# Substitutions in a nanobody against cellulose synthase

The target is cellulose synthase from Sphingomonadaceae, possibly a single domain of it: MFIERIVEGTPTGLRGWPALVGAMVAEVRSGATEDQARGFFNTVGERLARMAPVDDVEDADVLRDRINALWSTIDFGRVAFRFDDQGIDIHHEGLPHVLGTEDDGLWTSVLGQILEGAYGAWFRSLGSGSHLHTRVIGWTDRGVDLRHGL

The starting nanobody is: QVQLVETGGGLVQAGGSLRLSCAASGSTFSTYAMGWFRQAPGKEREFVATISSSGGSTYYADSVKGRFTISRDNGKNMVYLQMHSLKPEDTAIYYCAASRLGGSRSRVLYAYWGQGTQVTVSS

Structure prediction before any mutation:
Amino acid sequence: MFIERIVEGTPTGLRGWPALVGAMVAEVRSGATEDQARGFFNTVGERLARMAPVDDVEDADVLRDRINALWSTIDFGRVAFRFDDQGIDIHHEGLPHVLGTEDDGLWTSVLGQILEGAYGAWFRSLGSGSHLHTRVIGWTDRGVDLRHGL
Amino acid sequence: QVQLVETGGGLVQAGGSLRLSCAASGSTFSTYAMGWFRQAPGKEREFVATISSSGGSTYYADSVKGRFTISRDNGKNMVYLQMHSLKPEDTAIYYCAASRLGGSRSRVLYAYWGQGTQVTVSS
Repeated sequence: MFIERIVEGTPTGLRGWPALVGAMVAEVRSGATEDQARGFFNTVGERLARMAPVDDVEDADVLRDRINALWSTIDFGRVAFRFDDQGIDIHHEGLPHVLGTEDDGLWTSVLGQILEGAYGAWFRSLGSGSHLHTRVIGWTDRGVDLRHGL
Repeated sequence: QVQLVETGGGLVQAGGSLRLSCAASGSTFSTYAMGWFRQAPGKEREFVATISSSGGSTYYADSVKGRFTISRDNGKNMVYLQMHSLKPEDTAIYYCAASRLGGSRSRVLYAYWGQGTQVTVSS
């Protein structure tokens, strides 16, 4: 399985990384409760957010562009935001589809939890209240939709 | 569904003082973080100050720290900007803004805006 995935077009600069990341994800999930695993992957998202601080950003286009620069660097897709008086819609597209030996259901769950952590951390650093949260709303064929609000 | 109306703008000499007021209509004022922003001709709207819904936390742009004070009176549905040591570069239209998400230097968190009041500081 691992060798076959590498042969079938895994990027040459990242040959073994999907399998290694998949093994790490599986080990975390097998050794933790659902709440502990979610907390872990939320914290992974928070670490990613610290790589692209936004606390000095005053404009929505600059915010989107700075976050997308990070996502581009790690090949994690791109985001668009829609702001309203109750919260923020987050449309994230182009996430990697495959982690080594992991099934798609596990991967989508982990990706969602990482993104909840990252976007939550960014909006909190912009001044969003501690009682607000970021949650996955649903998955689409192009990516994942999240909502920041109550 | 809050309406905001700013008052108290005008012409003032450099070094002078001015107090802006923002009256909010609506019964939910105490749940909003409030902010003041300003816009000089030909420039983008910039952050001035913000105050939490309770009044317990404030933040200021570096350019106004020590000179401006934001405050609020939730009993009267008012937010204020007390300005001292005014400079010609403070000349702008000043806007009051409200956010359910929290106080922020970023315009994107504020859903409601007043029409603005002009402050002109002569040299």

The nanobody's third complementarity-determining loop, CDR3, lies across three parts of the target: an acidic loop around Glu58 and Asp59, a strand and turn from Phe83 to Ile88, and a helix end and loop from Leu126 to Leu132. Numbering is sequential along each chain and follows no antibody scheme.

All structures and binding outcomes here come from computation, with none measured. Each round alters CDR3 of the incumbent, the best design so far, and is judged against it.

## Round 1: alanine in place of Gly103

Problem: The binder's Gly103 only grazes target Leu126 and Gly127. What does adding a methyl group do?

Solution: The variant is predicted to bind better, and Ala103 is carried forward. Alanine merely brushes target Gly127, but the binder's Arg105 gains a hydrogen bond to the backbone of target Asp55. Alanine may help by restricting the loop's flexibility.

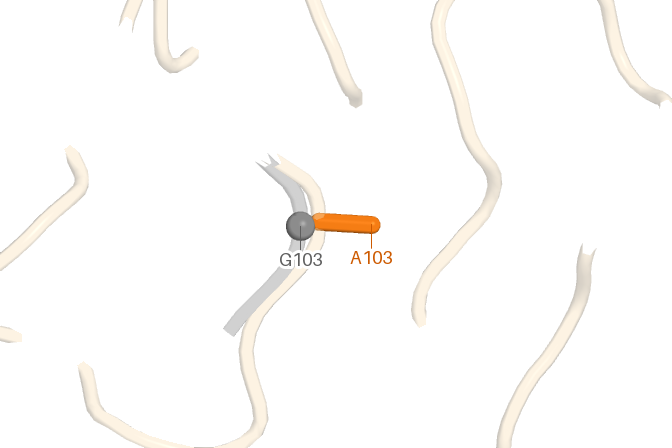
Alanine in place of Gly103, with no target residue near enough to draw; close-ups show the old side chain in gray, the new in orange and target residues in blue. Each close-up shows one of several predicted models, with close polar atoms joined by dashes; the text goes by what most predictions agree on, which may be fewer bonds.

## Round 2: asparagine in place of Leu101, tyrosine in place of Arg107

Problem: Leu101 rests against target Gly87, Ile88 and Leu132 and shares a backbone hydrogen bond with Gly129. Arg107 forms salt bridges with target Glu58 and Asp59 and bonds to Glu58 backbone to backbone. What if both change?

Solution: Predicted binding is far weaker, and the variant has no reliable placement. Losing either hydrophobic packing or charge pairing could be responsible.

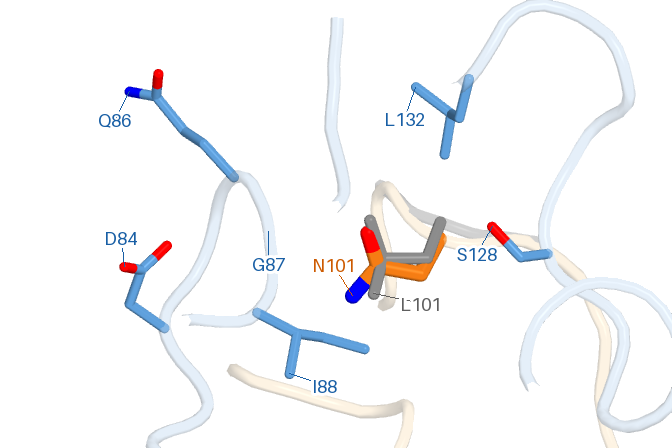
Asparagine in place of Leu101, overlaid on the earlier pose near target Gly87, Ile88 and Leu132.

## Round 3: lysine in place of Ala111

Problem: Ala111 sits against target Asp85. How does a positive charge fare here?

Solution: This variant is predicted to bind worse. Lysine leans on target Asp84 without forming a salt bridge, while the binder's Arg107 loses its packing on Asp59 and rearranges its bonding to Glu58. In this setting, the long side chain may disturb the loop's seating.

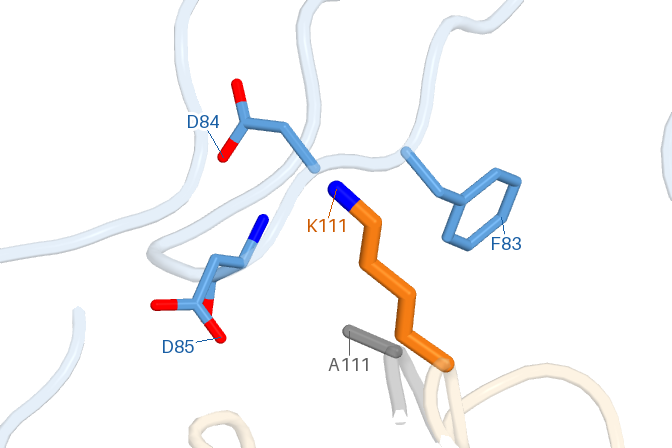
Lysine in place of Ala111, beside target Phe83, Asp84 and Asp85.

## Round 4: tyrosine in place of Arg105

Problem: Arg105 hydrogen-bonds to the backbone of target Asp55. Can an aromatic residue stand in?

Solution: Predicted binding becomes much weaker, and the complex is too uncertain to read. Arginine's flexible reach and positive charge probably suit this acidic loop better than a neutral ring does.

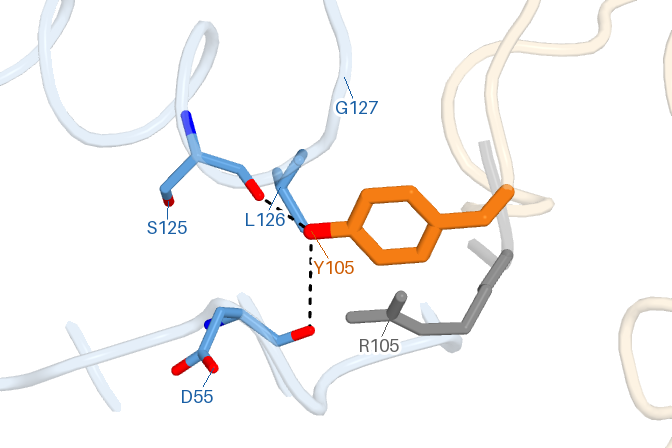
Tyrosine in place of Arg105, with target Asp55, Ser125, Leu126 and Gly127.

## Round 5: tyrosine in place of Leu101

Problem: Leu101 fills the space beside target Gly87, Ile88 and Leu132. What does a larger side chain do?

Solution: The design is predicted to bind far worse, with no dependable pose. A rigid ring with a polar tip may fit poorly where a branched aliphatic group sits.

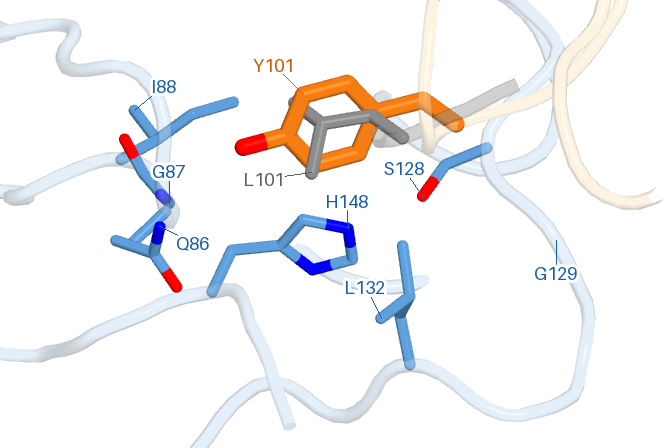
Tyrosine in place of Leu101, near target Gly87, Ile88, Gly129 and Leu132.

## Round 6: serine in place of Arg100

Problem: Arg100 lightly contacts target Asp85, Gln86 and Leu132. What happens without its length and charge?

Solution: Predicted binding is about the same, so the incumbent stays. Serine bonds to the backbone of target Asp85 and the binder's Arg107 adds a bond to that of Glu58, but Arg105 lets go of Asp55. These changes may cancel.

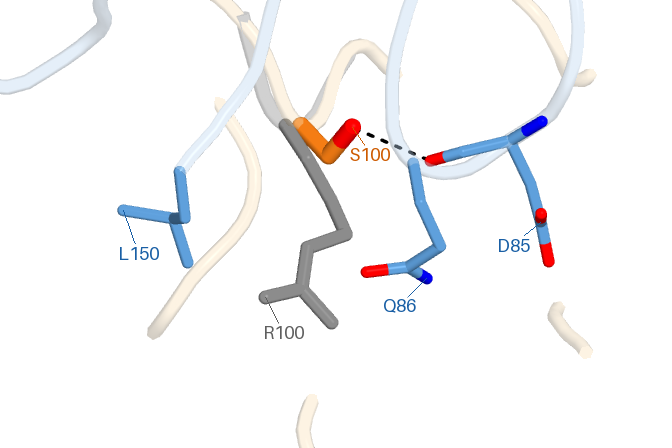
Serine in place of Arg100, near target Asp85, Gln86 and Leu150.

## Round 7: isoleucine in place of Ser106

Problem: Ser106 hydrogen-bonds to the backbone of target Val57. How does a hydrophobic residue compare?

Solution: Weaker binding is predicted, and the pose is uncertain. Isoleucine is bulkier and has no hydroxyl, which probably suits the exposed target backbone less well.

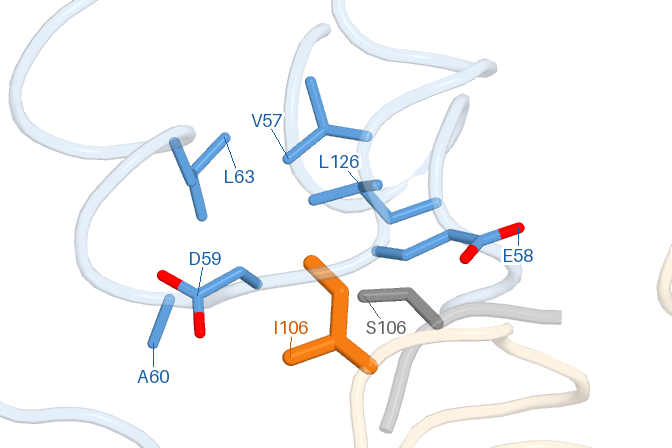
Isoleucine in place of Ser106, with target Val57, Glu58, Asp59 and Leu126.

## Round 8: tyrosine in place of Ala103

Problem: Ala103 has only a glancing contact with target Gly127. What does a large ring do here?

Solution: The variant is predicted to bind much worse and finds no trustworthy position. The contacts do not explain this, though the loop's shape may call for a small residue.

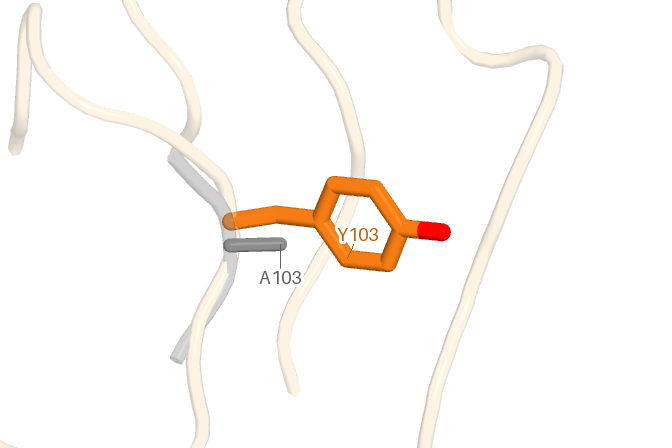
Tyrosine in place of Ala103, with no target residue close enough to show.

## Round 9: asparagine in place of Arg105

Problem: Arg105 reaches the backbone of target Asp55. Can a shorter hydrogen-bond donor serve?

Solution: Predicted binding is far weaker, with the docking unresolved. Asparagine, like tyrosine, is neutral, which again suggests that charge, flexible reach or both matter here.

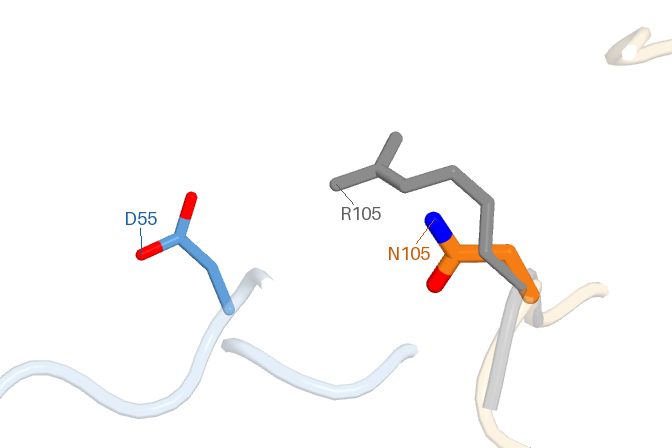
Asparagine in place of Arg105, overlaid on the earlier pose with target Asp55.

## Round 10: serine in place of Gly102

Problem: Gly102 just skims target Gly127. What follows from giving it a side chain?

Solution: The nanobody is predicted to bind worse. It adopts a different pose, in which Ser102 hydrogen-bonds to the backbone of target Glu58. Glycine may permit a bend that the original pose needs.

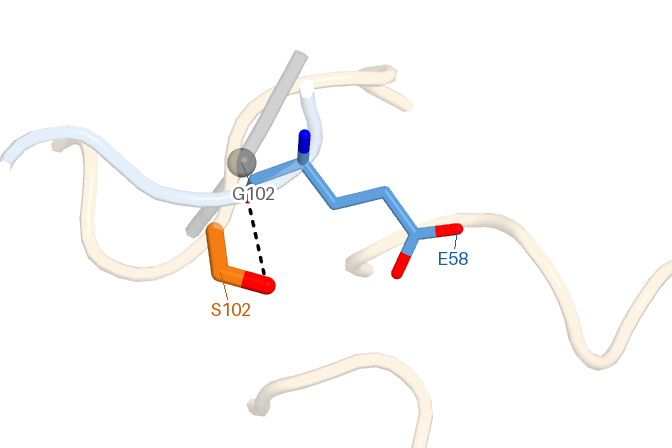
Serine in place of Gly102 near target Glu58, with the old binder overlaid on the new pose.

## Round 11: serine in place of Leu101, phenylalanine in place of Leu109

Problem: Leu101 nestles against target Gly87, Ile88 and Leu132, and Leu109 against Leu126 and Gly127. What if one shrinks and the other grows?

Solution: Much weaker binding is predicted, without a credible pose. Serine probably leaves a hydrophobic patch uncovered, but the two effects cannot be separated.

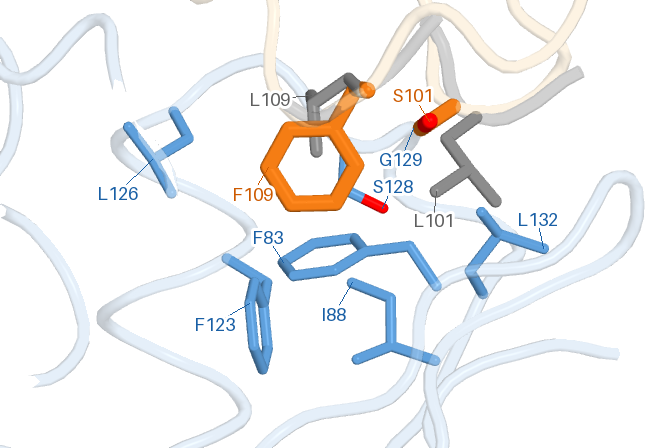
Serine in place of Leu101 and phenylalanine in place of Leu109, overlaid on the earlier pose near target Phe83, Ile88, Leu126 and Leu132.

## Round 12: histidine in place of Leu109

Problem: Leu109 lies on target Leu126 and Gly127. How does a small polar ring fare?

Solution: It is predicted to bind far worse, and its placement is unclear. Histidine may give up hydrophobic contact without reaching a hydrogen-bond partner.

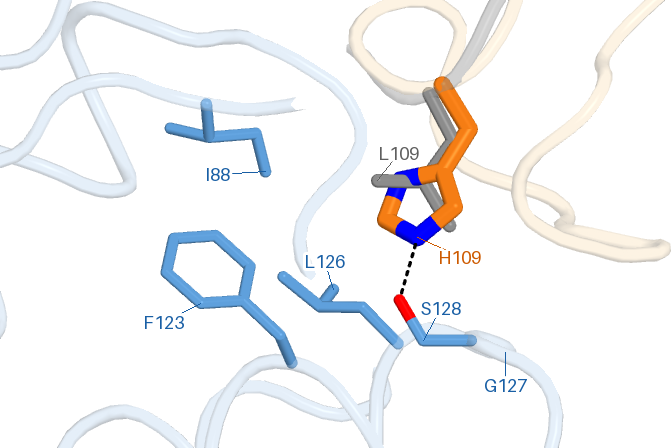
Histidine in place of Leu109, near target Ile88, Phe123, Leu126 and Ser128.

## Round 13: isoleucine in place of Leu109, glutamine in place of Ala111

Problem: Leu109 touches target Leu126 and Gly127, and Ala111 touches Asp85. What do an isomer and a longer polar residue do together?

Solution: Predicted binding is much weaker, and no reliable complex emerges. Either isoleucine's branching next to the backbone or glutamine's length could unsettle the loop.

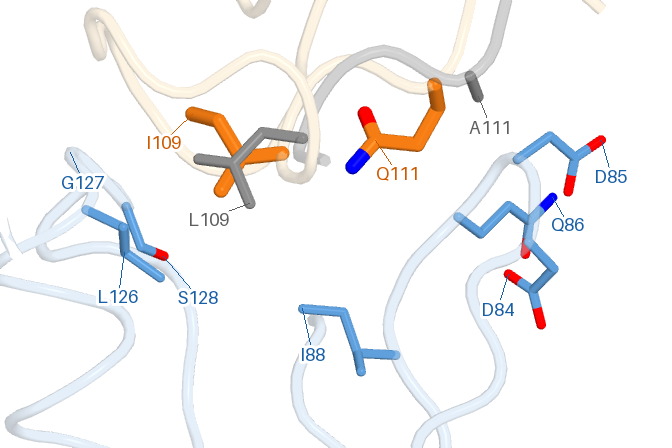
Isoleucine in place of Leu109 and glutamine in place of Ala111, near target Asp84, Asp85, Ile88 and Leu126.

## Round 14: serine in place of Ala111

Problem: Ala111 abuts target Asp85. What does adding a hydroxyl do?

Solution: Predicted binding hardly changes, and alanine stays. Serine keeps the contact and bonds to the backbone of target Asp84, perhaps only replacing a bond to water.

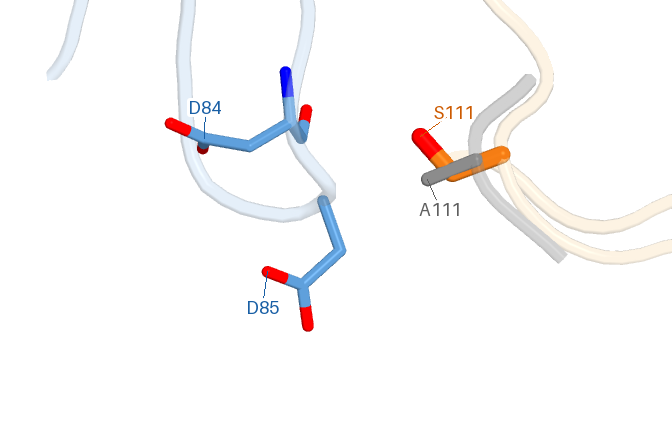
Serine in place of Ala111, beside target Asp84 and Asp85.

## Round 15: histidine in place of Tyr112

Problem: Tyr112 rests on target Asp85 and hydrogen-bonds to it. Can another polar ring do likewise?

Solution: The two designs are predicted to bind about equally, and the incumbent remains. Histidine preserves both interactions, which probably explains the tie, although the binder's Arg105 loses its bond to target Asp55.

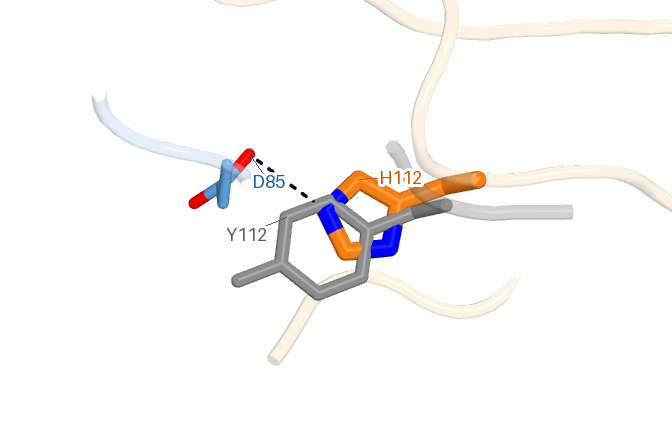
Histidine in place of Tyr112, beside target Asp85.

## Round 16: tyrosine in place of Leu109

Problem: Leu109 covers target Leu126 and Gly127. What does a ring tipped with a hydroxyl do?

Solution: Predicted binding is stronger, and Tyr109 joins the incumbent. Tyrosine fits against target Phe83, Leu126 and Ser128 and hydrogen-bonds to Ser128 and the backbone of Phe123. It seems long enough to reach polar partners within a hydrophobic recess.

Elsewhere, the binder's Leu101 gains contact with target Gln86, while Ser106 loses its bond to Val57 and Val108 its contact with Asp59.

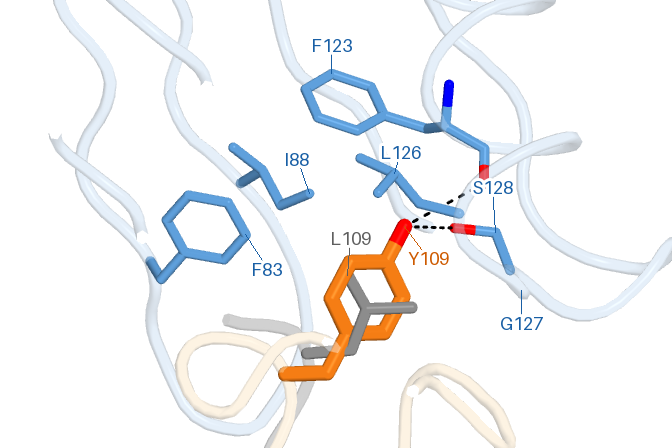
Tyrosine in place of Leu109, among target Phe83, Phe123, Leu126 and Ser128.

## Round 17: threonine in place of Ser106, lysine in place of Ala111

Problem: Ser106 now lies against target Glu58, and Ala111 against Asp85. How does this pair of substitutions fare?

Solution: The variant is predicted to bind far better, and both substitutions are kept. Thr106 restores the bond to the backbone of target Val57 while still touching Glu58. Lys111 stretches along target Phe83, Asp84 and Asp85 and bonds to the Phe83 backbone. The binder's framework Phe47 also meets target Glu58, and its Ala103 gains a backbone bond with Gly127.

Threonine keeps a hydroxyl and may stiffen the loop. Lysine alone weakened predicted binding in round 3, so its effect may depend on Tyr109 or Thr106. Neither substitution can take the credit alone.

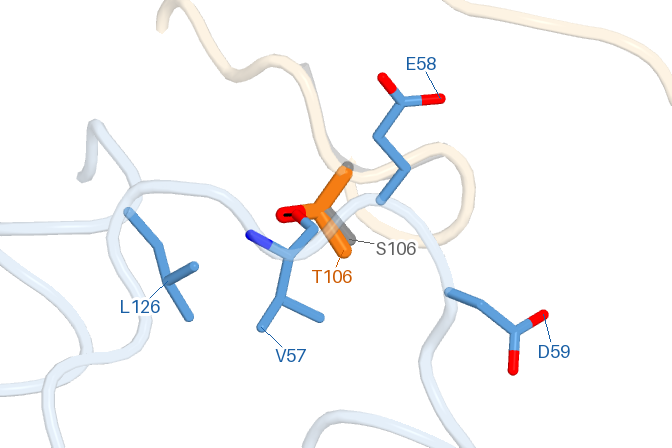
Threonine in place of Ser106, near target Val57, Glu58, Asp59 and Leu126.

## Round 18: phenylalanine in place of Tyr109

Problem: Tyr109 contacts target Phe83, Leu126 and Ser128 and bonds to Phe123 and Ser128. What happens without its hydroxyl?

Solution: Predicted binding is far weaker, so tyrosine stays. The ring keeps its packing partners, but both hydrogen bonds vanish. The binder's Leu101, Arg107 and Lys111 also lose packing on target Leu132, Asp59 and Asp84, respectively. The hydroxyl appears to seat the whole loop.

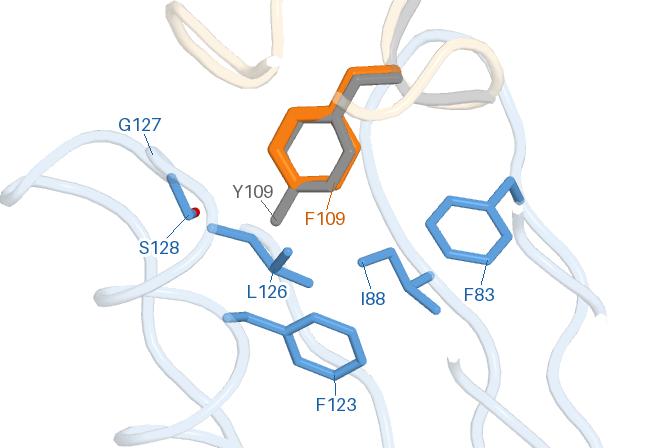
Phenylalanine in place of Tyr109, among target Phe83, Phe123, Leu126 and Ser128.

## The resulting design

The best design is that of round 17, carrying Ala103, Thr106, Tyr109 and Lys111: QVQLVETGGGLVQAGGSLRLSCAASGSTFSTYAMGWFRQAPGKEREFVATISSSGGSTYYADSVKGRFTISRDNGKNMVYLQMHSLKPEDTAIYYCAASRLGASRTRVYYKYWGQGTQVTVSS

It is predicted to bind far better than the starting nanobody, and its interface is modelled with confidence.

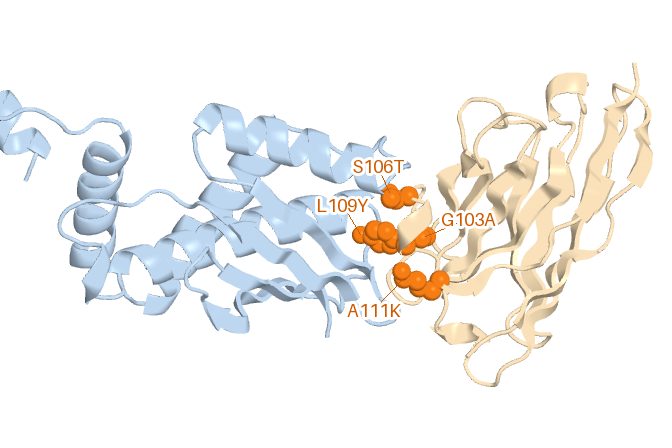
The final complex, with the target pale blue, the binder pale orange and side chains that differ from the start as orange spheres.

## What this target wants from a binder

The predictions favor two anchors in CDR3. One is leucine at 101, against target Ile88 and Leu132. The other is tyrosine at 109, with its ring on target Phe83 and Leu126 and its hydroxyl reaching Ser128 and the Phe123 backbone. The binder's Val108, never varied, adds packing on target Ala60 and Phe83.

Along the target's acidic loop, they favor arginine at 105 and a small hydroxyl-bearing residue at 106. Arg107 pairs with target Asp59, though it was never changed alone. Near target Asp85, the binder has more freedom: serine is tolerated at 100 and histidine at 112, while lysine at 111 is favored only in company with Thr106 and Tyr109.

The predictions also favor keeping Gly102 and Ala103 small. They argue against replacing Leu101, putting neutral residues at 105 or isoleucine at 106, and using a ring at 109 that lacks tyrosine's hydroxyl.